# Mutating an antibody Fv against ribosomal protein uS17

The target is small ribosomal subunit protein uS17 from Marinomonas sp.

Target sequence, whose residues carry no prefix below: MAETKARIATGKVVSDKMDKTITVLVERTEKHPLYGKFIRRSTKLHAHDENNECQIGDLVKVVETRPYSKSKTWKLVQVVEKAAAV

Starting Fv, with heavy (H:) and light (L:) chains each numbered sequentially: VH: QVQLQQSGPRLVRPSQTLSLTCAISGDSISSSNVAWSWIRQSPSRGLEWLGRTAYLYRFYNDYAVSVKSRITVNPDTSRNQFTLQLNSVTPEDTALYYCARAKDTDETITGEGMDYWGQGTLVTVSS VL: QSALTQPASVSGSPGQSITISCTGTSSNIGYGFYVNWYQQHPDKAPKVLLYEDSKRPSGVSSRFSGSKSGNTASLTISGLQAEDQADYHCSSFDLNSGTVFGGGTKLTVL

Structure prediction before any mutation:
């Protein structure tokens, strides 16, 4: 039988325009398959924020979940660090 | 090869602050895809994760709920080390304290493996 | 009080296989988070034995294997040897608590 796998990611909120939805920019370091050097890659994730508690610039932890929609397959676990006041 | 060397006092009085240092060699505290953690161990509670610091855009910290109000983990890039500060200690904080590196992979993966551990520091909280 | 439940002790004779269970809940192992296993000899720091449910770091014998189903992960040690006598700990991520450990299992080699 298939094992269920869930990933968690930490990233920065770059959009909070939609109700209960945040866009999270996740940066990771990968070893280049040909050259062996480490490179940075980024991915935008769409995550559910049930209580609308995030704002742009917040550092957040999100987890893979059953899809809320085709592109929203993550949910907020916690706000790790609030954005600095400007 | 990565090595973690712990230091700090082994006896702390109740209500004071427990402070330990973990010096890193063979890696950088600012390395991506790793986190720098503190874990303690006692006969009554076994292994207990306390918190971590990690670098992503900037240093950030995650703390266990049980100690969140009393704990601080401070990275120090100039010395390539990180510290544990646990405030307002009681005898229940008596434990063997470890620092460890938690390894992430290409995407942040839950249940991070702690692949390098410090030697351990037995801290006694007593009058 | 441990978020993950392990038997307190297990025993086996040299050459036998033994299995150590680690049972969590739907907020940790059952959610789909990875399980890691650590071996700890007396007076030593834990050493990672398995990560990502079943992967072995370099230098860890193939006698150690891991599996996971539902809420339960298992560590299997085949061909039991005297030096396998140690404490064994599991860990996972929990949605509510962060990293959590099992209570530990003392393995006695008879």
């Amino acid at each position: 039988m298939a094992e269920t796998k869930a990933r968690i990611a930490t990233g920065k909120v770059v959009s909070d325009k939609m109700d209960k939805t945040i866009t999270v920019l996740v940066e990771r370091t990968e070893k280049h398959p040909l050259y062996g050097k480490f490179i940075r890659r980024s991915t935008k994730l769409h995550a559910h924020d049930e209580n609308n508690e995030c704002q742009i610039g917040d550092l957040v932890k999100v987890v893979e979940t059953r899809p809320y929609s085709k592109s929203k397959t993550w949910k907020l676990v916690q706000v790790v660090e609030k954005a600095a006041a400007v | 090869q990565v090595q973690l060397q712990q230091s700090g006092p082994r006896l702390v009085r109740p209500s004071q602050t427990l402070s330990l240092t973990c010096a890193i060699s063979g890696d950088s505290i600012s390395s991506s895809n790793v986190a720098w953690s503190w874990i303690r161990q006692s006969p009554s509670r076994g292994l207990e994760w306390l918190g971590r610091t990690a670098y992503l855009y900037r240093f950030y910290n995650d703390y266990a709920v049980s100690v969140k109000s009393r704990i601080t983990v401070n990275p120090d890039t100039s010395r390539n080390q990180f510290t544990l500060q646990l405030n307002s200690v009681t005898p229940e904080d008596t434990a063997l304290y470890y620092c460890a590196r938690a390894k992430d992979t290409d995407e942040t993966i839950t249940g991070e493996g702690m692949d390098y551990w410090g030697q351990g520091t037995l801290v006694t909280v007593s009058s | 009080q441990s978020a993950l439940t392990q038997p307190a002790s297990v025993s086996g004779s040299p050459g036998q296989s033994i299995t150590i269970s680690c049972t969590g809940t739907s907020s940790n192992i059952g959610y789909g988070f990875y399980v890691n296993w650590y071996q700890q000899h007396p007076d030593k720091a834990p050493k990672v034995l398995l990560y990502e449910d079943s992967k072995r770091p370099s230098g860890v014998s193939s006698r150690f294997s891991g599996s996971k189903s539902g809420n339960t992960a298992s560590l299997t040690i085949s061909g039991l040897q005297a030096e396998d006598q140690a404490d064994y700990h599991c860990s996972s991520f929990d949605l509510n608590s962060g990293t959590v450990f099992g209570g530990g299992t003392k393995l006695t080699v008879l």

All structures and binding outcomes here are computed predictions, not measurements.

## Trial 1: H:D104S/H:I109S/L:T99W

H:Ile109 only grazes target Ile8, while H:Asp104 and L:Thr99 make no lasting contact. With serine at both heavy positions and tryptophan at the light one, how does predicted affinity compare?

Result: It is higher, and this becomes the running best. L:Trp99 packs against Ile8, H:Leu56 meets Glu27, and H:Glu107 forms a salt bridge with Arg28. Covering hydrophobic Ile8 with a large ring plausibly helps, though the three mutations share the credit.

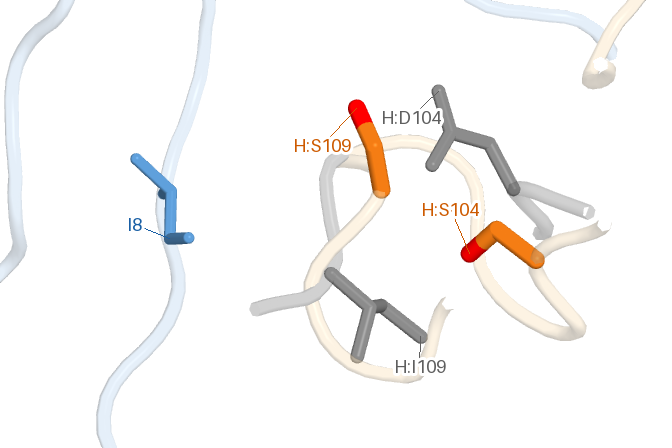
H:I109S and H:D104S with target Ile8, showing old side chains in gray, new ones in orange and the target in blue. These views use one predicted model apiece and draw its polar contacts as dashes; a bond that most other predictions lack is treated as absent in the text.

## Trial 2: H:Y57R/L:D53L

H:Tyr57, in CDR-H2, rests on Glu27 and hydrogen-bonds to the Leu25 backbone. L:Asp53 has no stable partner. Is an arginine and leucine pair predicted to be an improvement?

Result: No, it is a large step backward. The binder has no reliable modeled placement, so contacts cannot explain the loss.

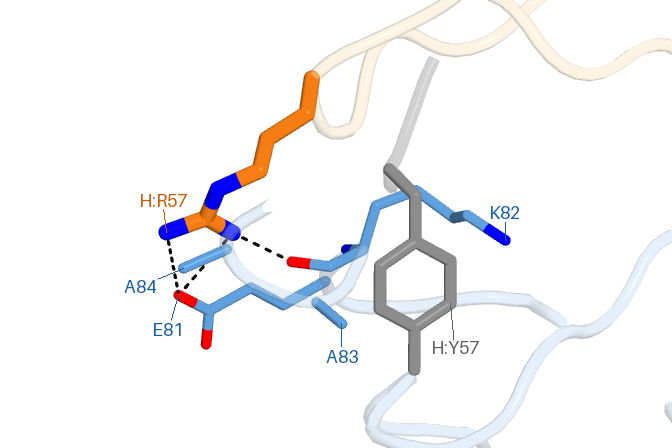
H:Y57R with target Glu81, Lys82 and Ala83, the old binder overlaid on the new pose.

## Trial 3: H:Y57F/H:T110D

H:Tyr57, beside Leu25 and Glu27, loses its hydroxyl. H:Thr110 in CDR-H3, which leans on Arg7, becomes aspartate. What's the verdict?

Result: Favorable, with stronger predicted binding, and both mutations carry forward. H:Phe57 lies against Lys12, Leu25 and Glu27, while H:Asp110 touches Ile8 and hydrogen-bonds to Thr10. A plain ring may suit the leucine and the carbon stems of its charged neighbors, but either mutation could drive the gain.

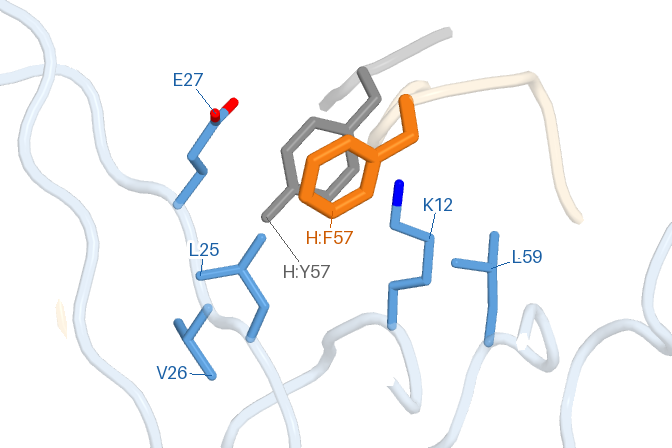
H:Y57F among target Lys12, Leu25 and Glu27.

## Trial 4: H:L56Y/H:Y60I/H:D110H

H:Leu56 covers Thr10 and Gly11, H:Tyr60 spans Thr10, Leu59, Val80 and Glu81, and H:Asp110 holds Ile8 and Thr10. Do tyrosine, isoleucine and histidine, respectively, make the binder stick better?

Result: No, predicted binding worsens. H:Tyr56 still reaches Thr10, but H:Ile60 keeps only Leu59 and H:His110 disengages. Isoleucine probably cannot cover the area that a ring does, though it is one of three suspects.

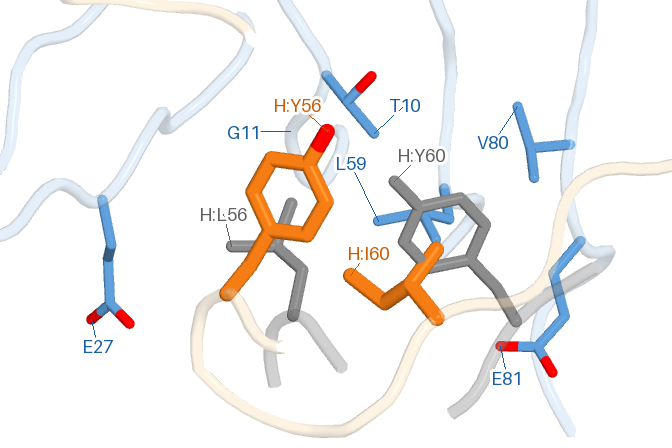
H:Y60I and H:L56Y near target Thr10, Gly11, Leu59 and Val80.

## Trial 5: H:D106S/L:F33L

H:Asp106 has no lasting contact, while L:Phe33 in CDR-L1 touches Ala6, Ile8 and Val63. Could a neutral serine and a smaller leucine boost binding?

Result: Yes, a boost is predicted, giving a new running best. L:Leu33 keeps only Ala6 and H:Ser106 stays unengaged, but H:Asp110 gains a salt bridge with Lys61. The loops may settle better with less bulk or charge, since the mutated residues' own contacts do not explain the gain.

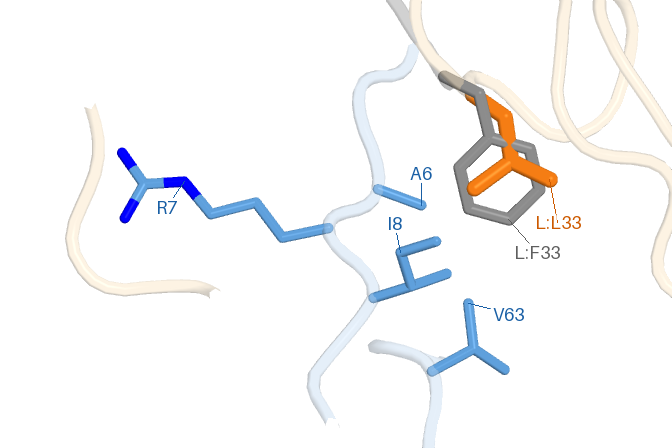
L:F33L beside target Ala6, Ile8 and Val63.

## Trial 6: H:N33S/H:S109R

H:Asn33 in CDR-H1 rests on Arg28 and hydrogen-bonds to the Thr29 backbone. H:Ser109 has no regular partner. Imagine serine and arginine in their places: how does affinity compare?

Result: Predicted affinity is roughly unchanged, and the running best stays. H:Ser33 merely brushes Thr29, while H:Arg109 lies along Glu27 and Arg28. The new packing may offset the lost bond.

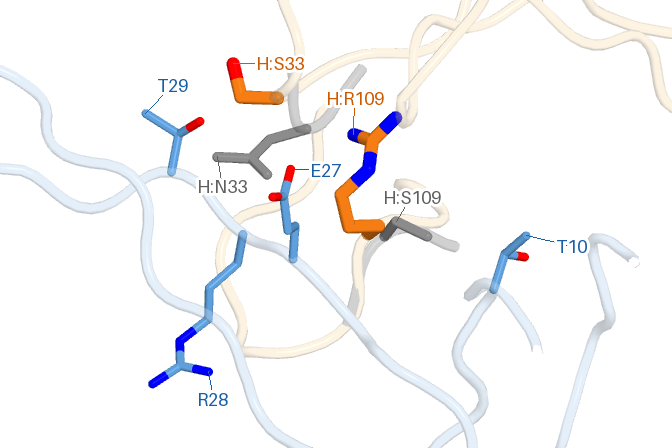
H:S109R and H:N33S near target Glu27, Arg28 and Thr29.

## Trial 7: H:F57Y/H:D110T

H:Phe57 sits on Lys12, Leu25 and Glu27, and H:Asp110 engages Ile8, Thr10 and Lys61. Is restoring the starting tyrosine and threonine predicted to be an improvement?

Result: No, it is a step backward. H:Tyr57 trades packing on Leu25 for a backbone hydrogen bond, and H:Thr110 holds nothing consistently. This mirrors trial 3, again without separating the two mutations.

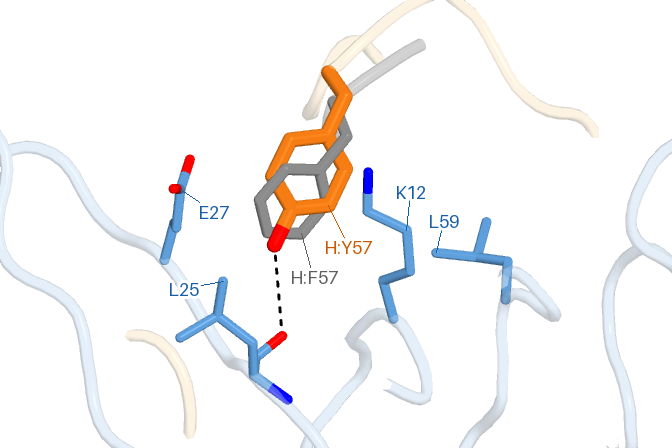
H:F57Y with target Lys12, Leu25, Glu27 and Leu59.

## Trial 8: H:N33S/H:F57Y/L:Y31R

L:Tyr31, which covers Ala6 and Val63 and bonds to the Glu64 backbone, becomes arginine. Serine replaces H:Asn33 by Arg28 and Thr29, and tyrosine replaces H:Phe57 on the Leu25 patch. What's the verdict?

Result: Unfavorable, with weaker predicted binding. L:Arg31 keeps the backbone bond but leaves Ala6 and Val63 for Thr65. H:Ser33 bonds to Arg28, and H:Tyr57 to Glu27. These polar contacts apparently fail to repay the lost hydrophobic packing.

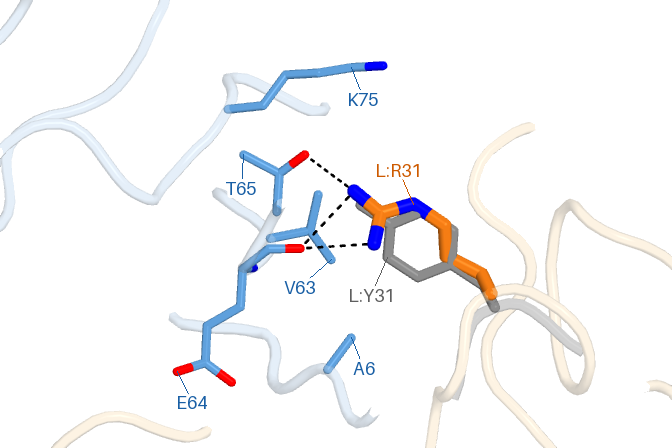
L:Y31R near target Ala6, Val63, Glu64 and Thr65.

## Trial 9: H:E107T/L:Y34A

H:Glu107 leans on Arg28 but sits near the similarly charged Glu30. L:Tyr34 skims Lys5 and Arg7. Do threonine and alanine make the binder stick better?

Result: No, predicted binding stays about where it was, and neither is kept. H:Thr107 grazes Arg7 and Arg28, and L:Ala34 loses touch. Relief from repulsion may balance lost packing, or both positions may matter little.

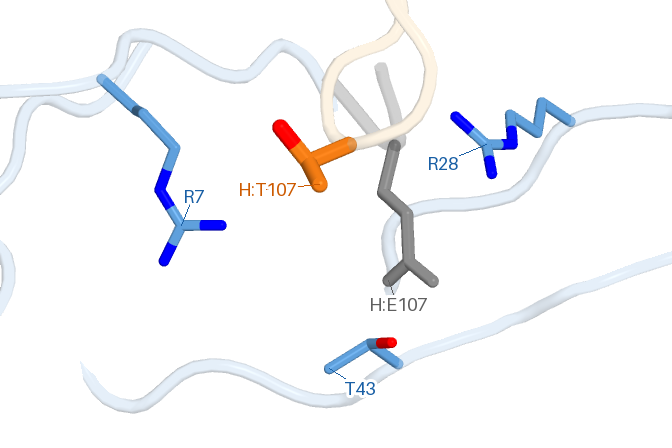
H:E107T with target Arg7, Arg28 and Thr43.

## Trial 10: H:S109Y/H:D110T

H:Ser109 is unengaged, while its neighbor H:Asp110 contacts Ile8, Thr10 and Lys61. Could tyrosine followed by threonine boost binding?

Result: No, predicted binding stays level, so the running best stands. H:Thr110 loses the aspartate's contacts, but H:Tyr109 packs against Arg7 and H:Glu107 pairs backbone to backbone with Ala9. CDR-H3 seems able to compensate with a different grip.

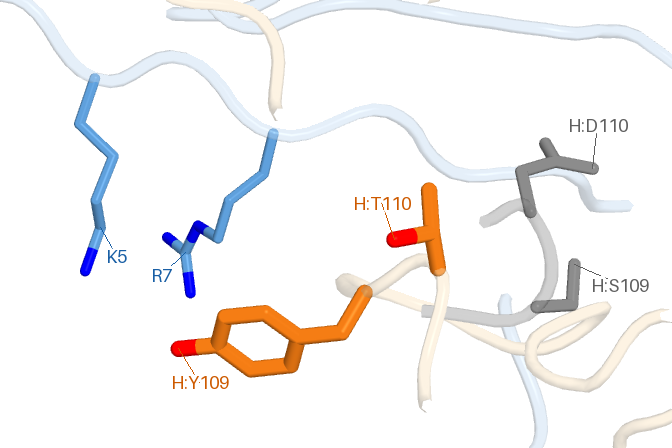
H:D110T and H:S109Y with target Lys5 and Arg7, the old binder overlaid on the new pose.

## Trial 11: H:Y60V/H:D110F

Valine replaces H:Tyr60 over Thr10, Leu59, Val80 and Glu81. Phenylalanine replaces H:Asp110, the polar partner of Thr10 and Lys61. How does affinity compare?

Result: Predicted affinity is far lower. H:Val60 reaches only Leu59, H:Phe110 hardly meets Ile8, and CDR-H1 loses its bonds to Thr29. As in trial 4, shrinking one anchor while putting a ring at the other probably unsettles the wider interface.

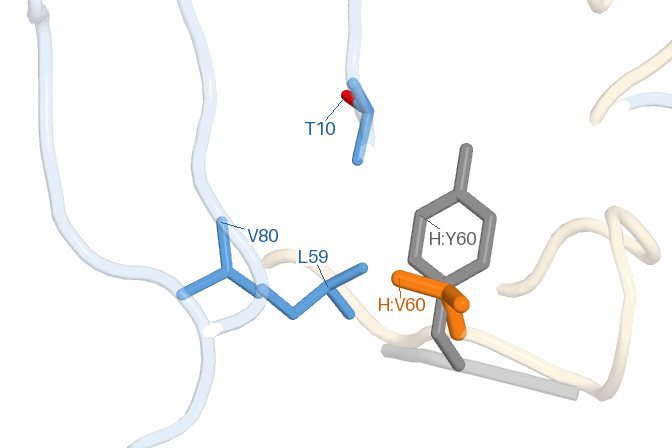
H:Y60V with target Thr10, Leu59 and Val80, the old binder overlaid on the new pose.

## Trial 12: H:F57H/H:D110E/L:G32Q

Histidine replaces H:Phe57 on Lys12, Leu25 and Glu27. H:Asp110, bonded to Thr10 and Lys61, lengthens to glutamate, and L:Gly32, backbone-paired with Ala6, becomes glutamine. Is this predicted to be an improvement?

Result: No, it is a setback. H:Glu110 and L:Gln32 preserve their predecessors' contacts and add others, whereas H:His57 has only a hydrogen bond to Glu27. Lost phenylalanine packing is a plausible cause, although bonds to Thr29 also disappear.

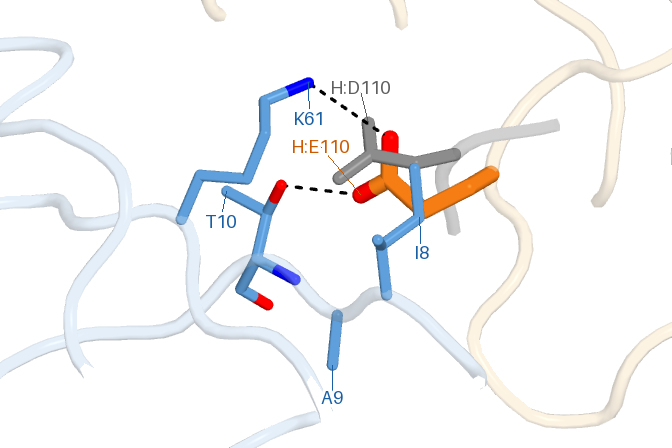
H:D110E beside target Ile8, Ala9, Thr10 and Lys61.

## Trial 13: H:A35G/H:K103I/L:P57A

H:Ala35, H:Lys103 and L:Pro57 are CDR residues without lasting target contacts. What's the verdict on glycine, isoleucine and alanine in their places?

Result: Indifferent, with no real predicted change, and none is kept. The replacements also stay off the target. H:Asp110 loses its Lys61 salt bridge as CDR-H3 gains bonds to the target backbone, suggesting that the bridge is replaceable.

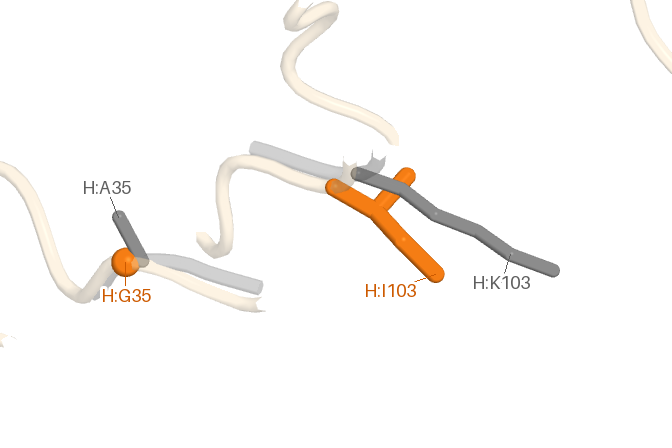
H:A35G and H:K103I, with no target residue near enough to draw.

## Trial 14: H:F57Y/H:D110T/L:Y31R

H:Phe57 on the Leu25 patch and H:Asp110 by Thr10 and Lys61 revert to their starting residues. L:Tyr31, over Ala6 and Val63, becomes arginine. Does the binder stick better?

Result: No, predicted binding is much worse. H:Tyr57 bonds to the Leu25 backbone, H:Thr110 just brushes Ile8, and L:Arg31 retains Val63 and Glu64 but loses Ala6. Only L:Y31R separates this from the milder loss in trial 7, so arginine appears costly here, perhaps because it covers the nonpolar surface less well.

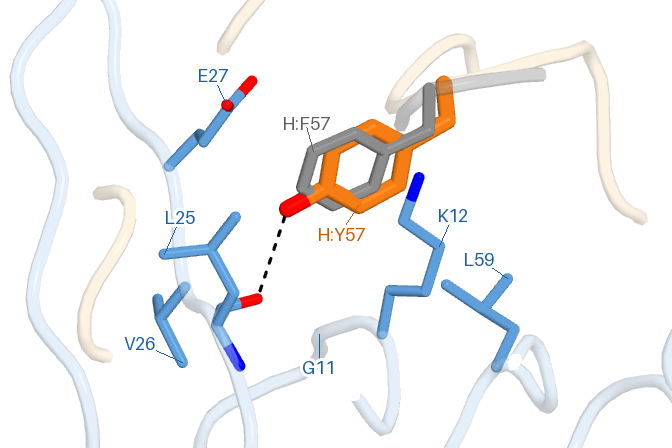
H:F57Y among target Gly11, Lys12, Leu25, Glu27 and Leu59.

## Trial 15: H:D110T/L:F93Y

L:Phe93 in CDR-L3 lies against Ile8, Lys61 and Val77, and H:Asp110 engages Ile8, Thr10 and Lys61. Could adding a hydroxyl to the ring and swapping the acid for threonine boost binding?

Result: No, a reduction is predicted. L:Tyr93 hydrogen-bonds to Lys61 but leaves Val77. H:Thr110 holds only Ile8, which L:Trp99 releases. A neutral hydroxyl may be a poor substitute for an acid beside Lys61, though neither mutation is tested alone.

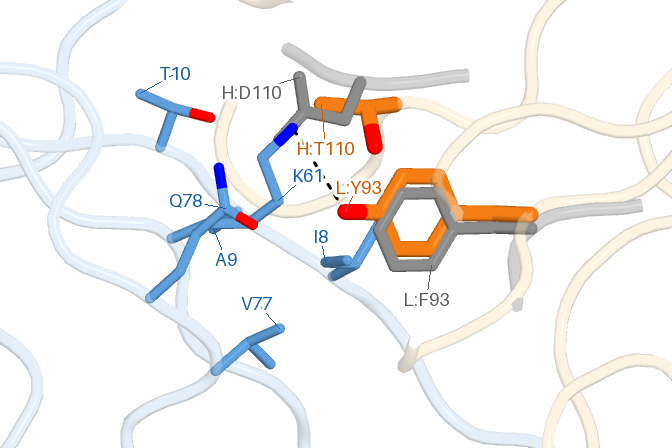
L:F93Y and H:D110T near target Ile8, Thr10, Lys61 and Val77.

## Trial 16: H:L56Y/L:L95F

H:Leu56 sits on Thr10 and Gly11, and L:Leu95 on Val63. Imagine both leucines enlarged to aromatics: how does affinity compare?

Result: Predicted affinity falls sharply, and no trustworthy arrangement of the complex emerges. Crowding is possible, but there are no dependable contacts to confirm it.

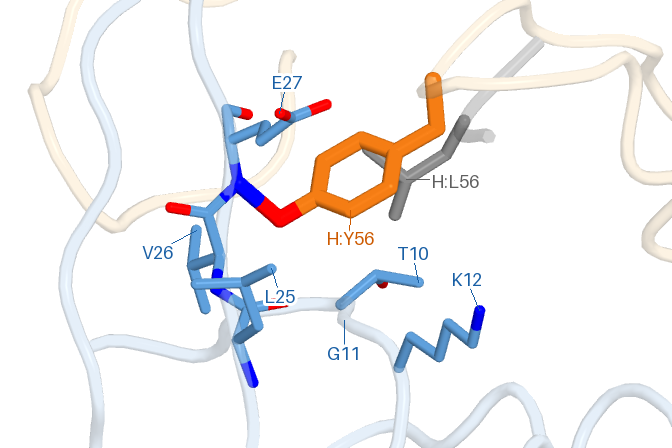
H:L56Y with target Thr10, Gly11, Lys12 and Glu27.

## Trial 17: H:L56T/H:F57R

Together, H:Leu56 and H:Phe57 cover Thr10, Gly11, Lys12, Leu25 and Glu27. Are polar threonine and charged arginine predicted to improve on them?

Result: No, they are a major step backward. H:Thr56 only skims Glu27. H:Arg57 forms a salt bridge with Glu27 but also presses against positively charged Arg40. Repulsion and lost nonpolar packing likely outweigh the bridge.

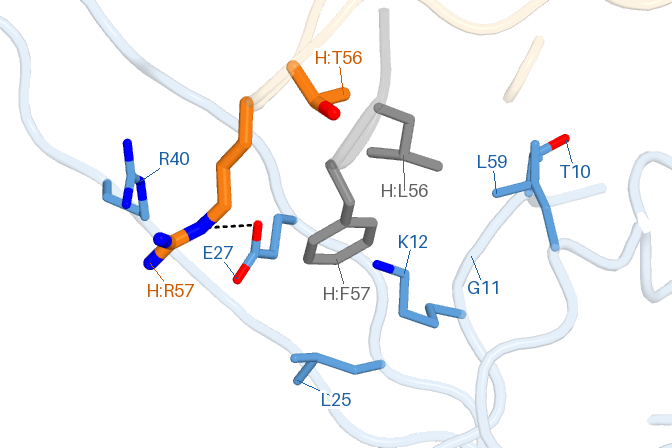
H:F57R and H:L56T near target Thr10, Leu25, Glu27 and Arg40.

## Trial 18: H:N33G/H:F57Y

Glycine removes the H:Asn33 side chain from Arg28 and Thr29, while H:Phe57, on Lys12, Leu25 and Glu27, gains a hydroxyl. What's the verdict?

Result: Unfavorable, as predicted binding weakens. H:Gly33 makes no lasting contact, H:Ser32 loses its bond to Thr29, and H:Tyr57 again swaps Leu25 packing for a backbone bond. A looser CDR-H1 and a more polar ring could both contribute.

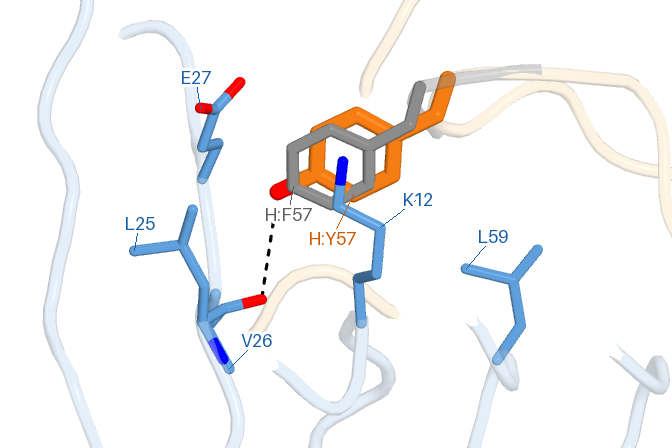
H:F57Y beside target Lys12, Leu25, Val26 and Glu27.

## Trial 19: H:R58L/L:W99V

H:Arg58 rests on Leu59 and hydrogen-bonds to the backbones of Gly57 and Lys82. L:Trp99 covers Ile8. Do leucine and valine make the binder stick better?

Result: No, predicted binding gets worse. H:Leu58 packs against Leu59 and Glu81, but its side chain cannot donate hydrogen bonds, and L:Val99 falls short of Ile8. Either loss could account for the decline.

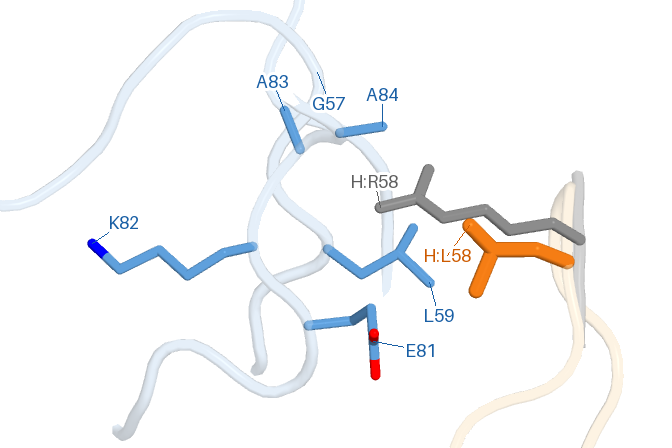
H:R58L with target Gly57, Leu59, Glu81 and Lys82.

## The overall best design

The design from trial 5 finishes on top, carrying H:Y57F/H:D104S/H:D106S/H:I109S/H:T110D/L:F33L/L:T99W. It is predicted to bind far better than the starting Fv, with moderate confidence in the modeled interface.

Final sequence: VH: QVQLQQSGPRLVRPSQTLSLTCAISGDSISSSNVAWSWIRQSPSRGLEWLGRTAYLFRFYNDYAVSVKSRITVNPDTSRNQFTLQLNSVTPEDTALYYCARAKSTSETSDGEGMDYWGQGTLVTVSS VL: QSALTQPASVSGSPGQSITISCTGTSSNIGYGLYVNWYQQHPDKAPKVLLYEDSKRPSGVSSRFSGSKSGNTASLTISGLQAEDQADYHCSSFDLNSGWVFGGGTKLTVL

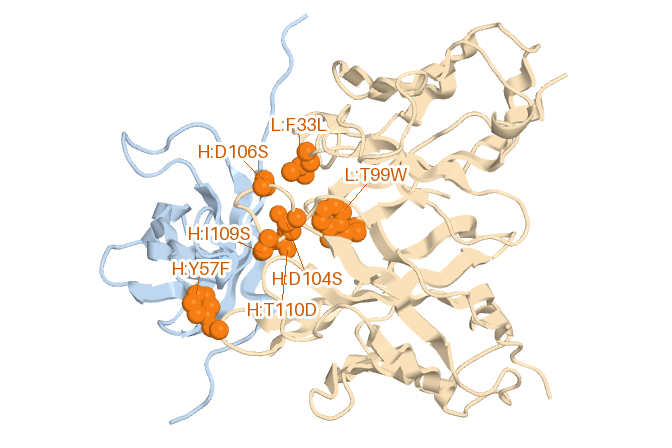
The whole final complex, with the target pale blue, the binder pale orange and side chains that differ from the start as orange spheres.

## What this target wants from a binder

The predictions favor nonpolar coverage of the target's strands by CDR-H2: H:Leu56 on Thr10 and Gly11, H:Phe57 on the Leu25 patch, and the broad ring of H:Tyr60 across Leu59 and Val80. In the light chain, they favor aromatic L:Phe93 and L:Trp99 around Ile8, with L:Tyr31, L:Leu33 and L:Leu95 over the Ala6 and Val63 surface.

Polar contacts complete the modeled interface. H:Ser32 and H:Asn33 hydrogen-bond to Thr29, H:Arg58 and L:Gly32 engage the target backbone, and the acids H:Asp62 and H:Asp110 pair with Lys61. CDR-H3 looks adaptable, since H:D110T is tolerated alongside H:S109Y.

The predictions disfavor designs with tyrosine, histidine or arginine in place of H:Phe57, smaller branched residues for H:Tyr60, tyrosine for H:Leu56, or arginine for L:Tyr31. Most of these lessons are inferred from combined mutations. Taken together, they favor preserving hydrophobic packing over trading it for an extra hydrogen bond or salt bridge.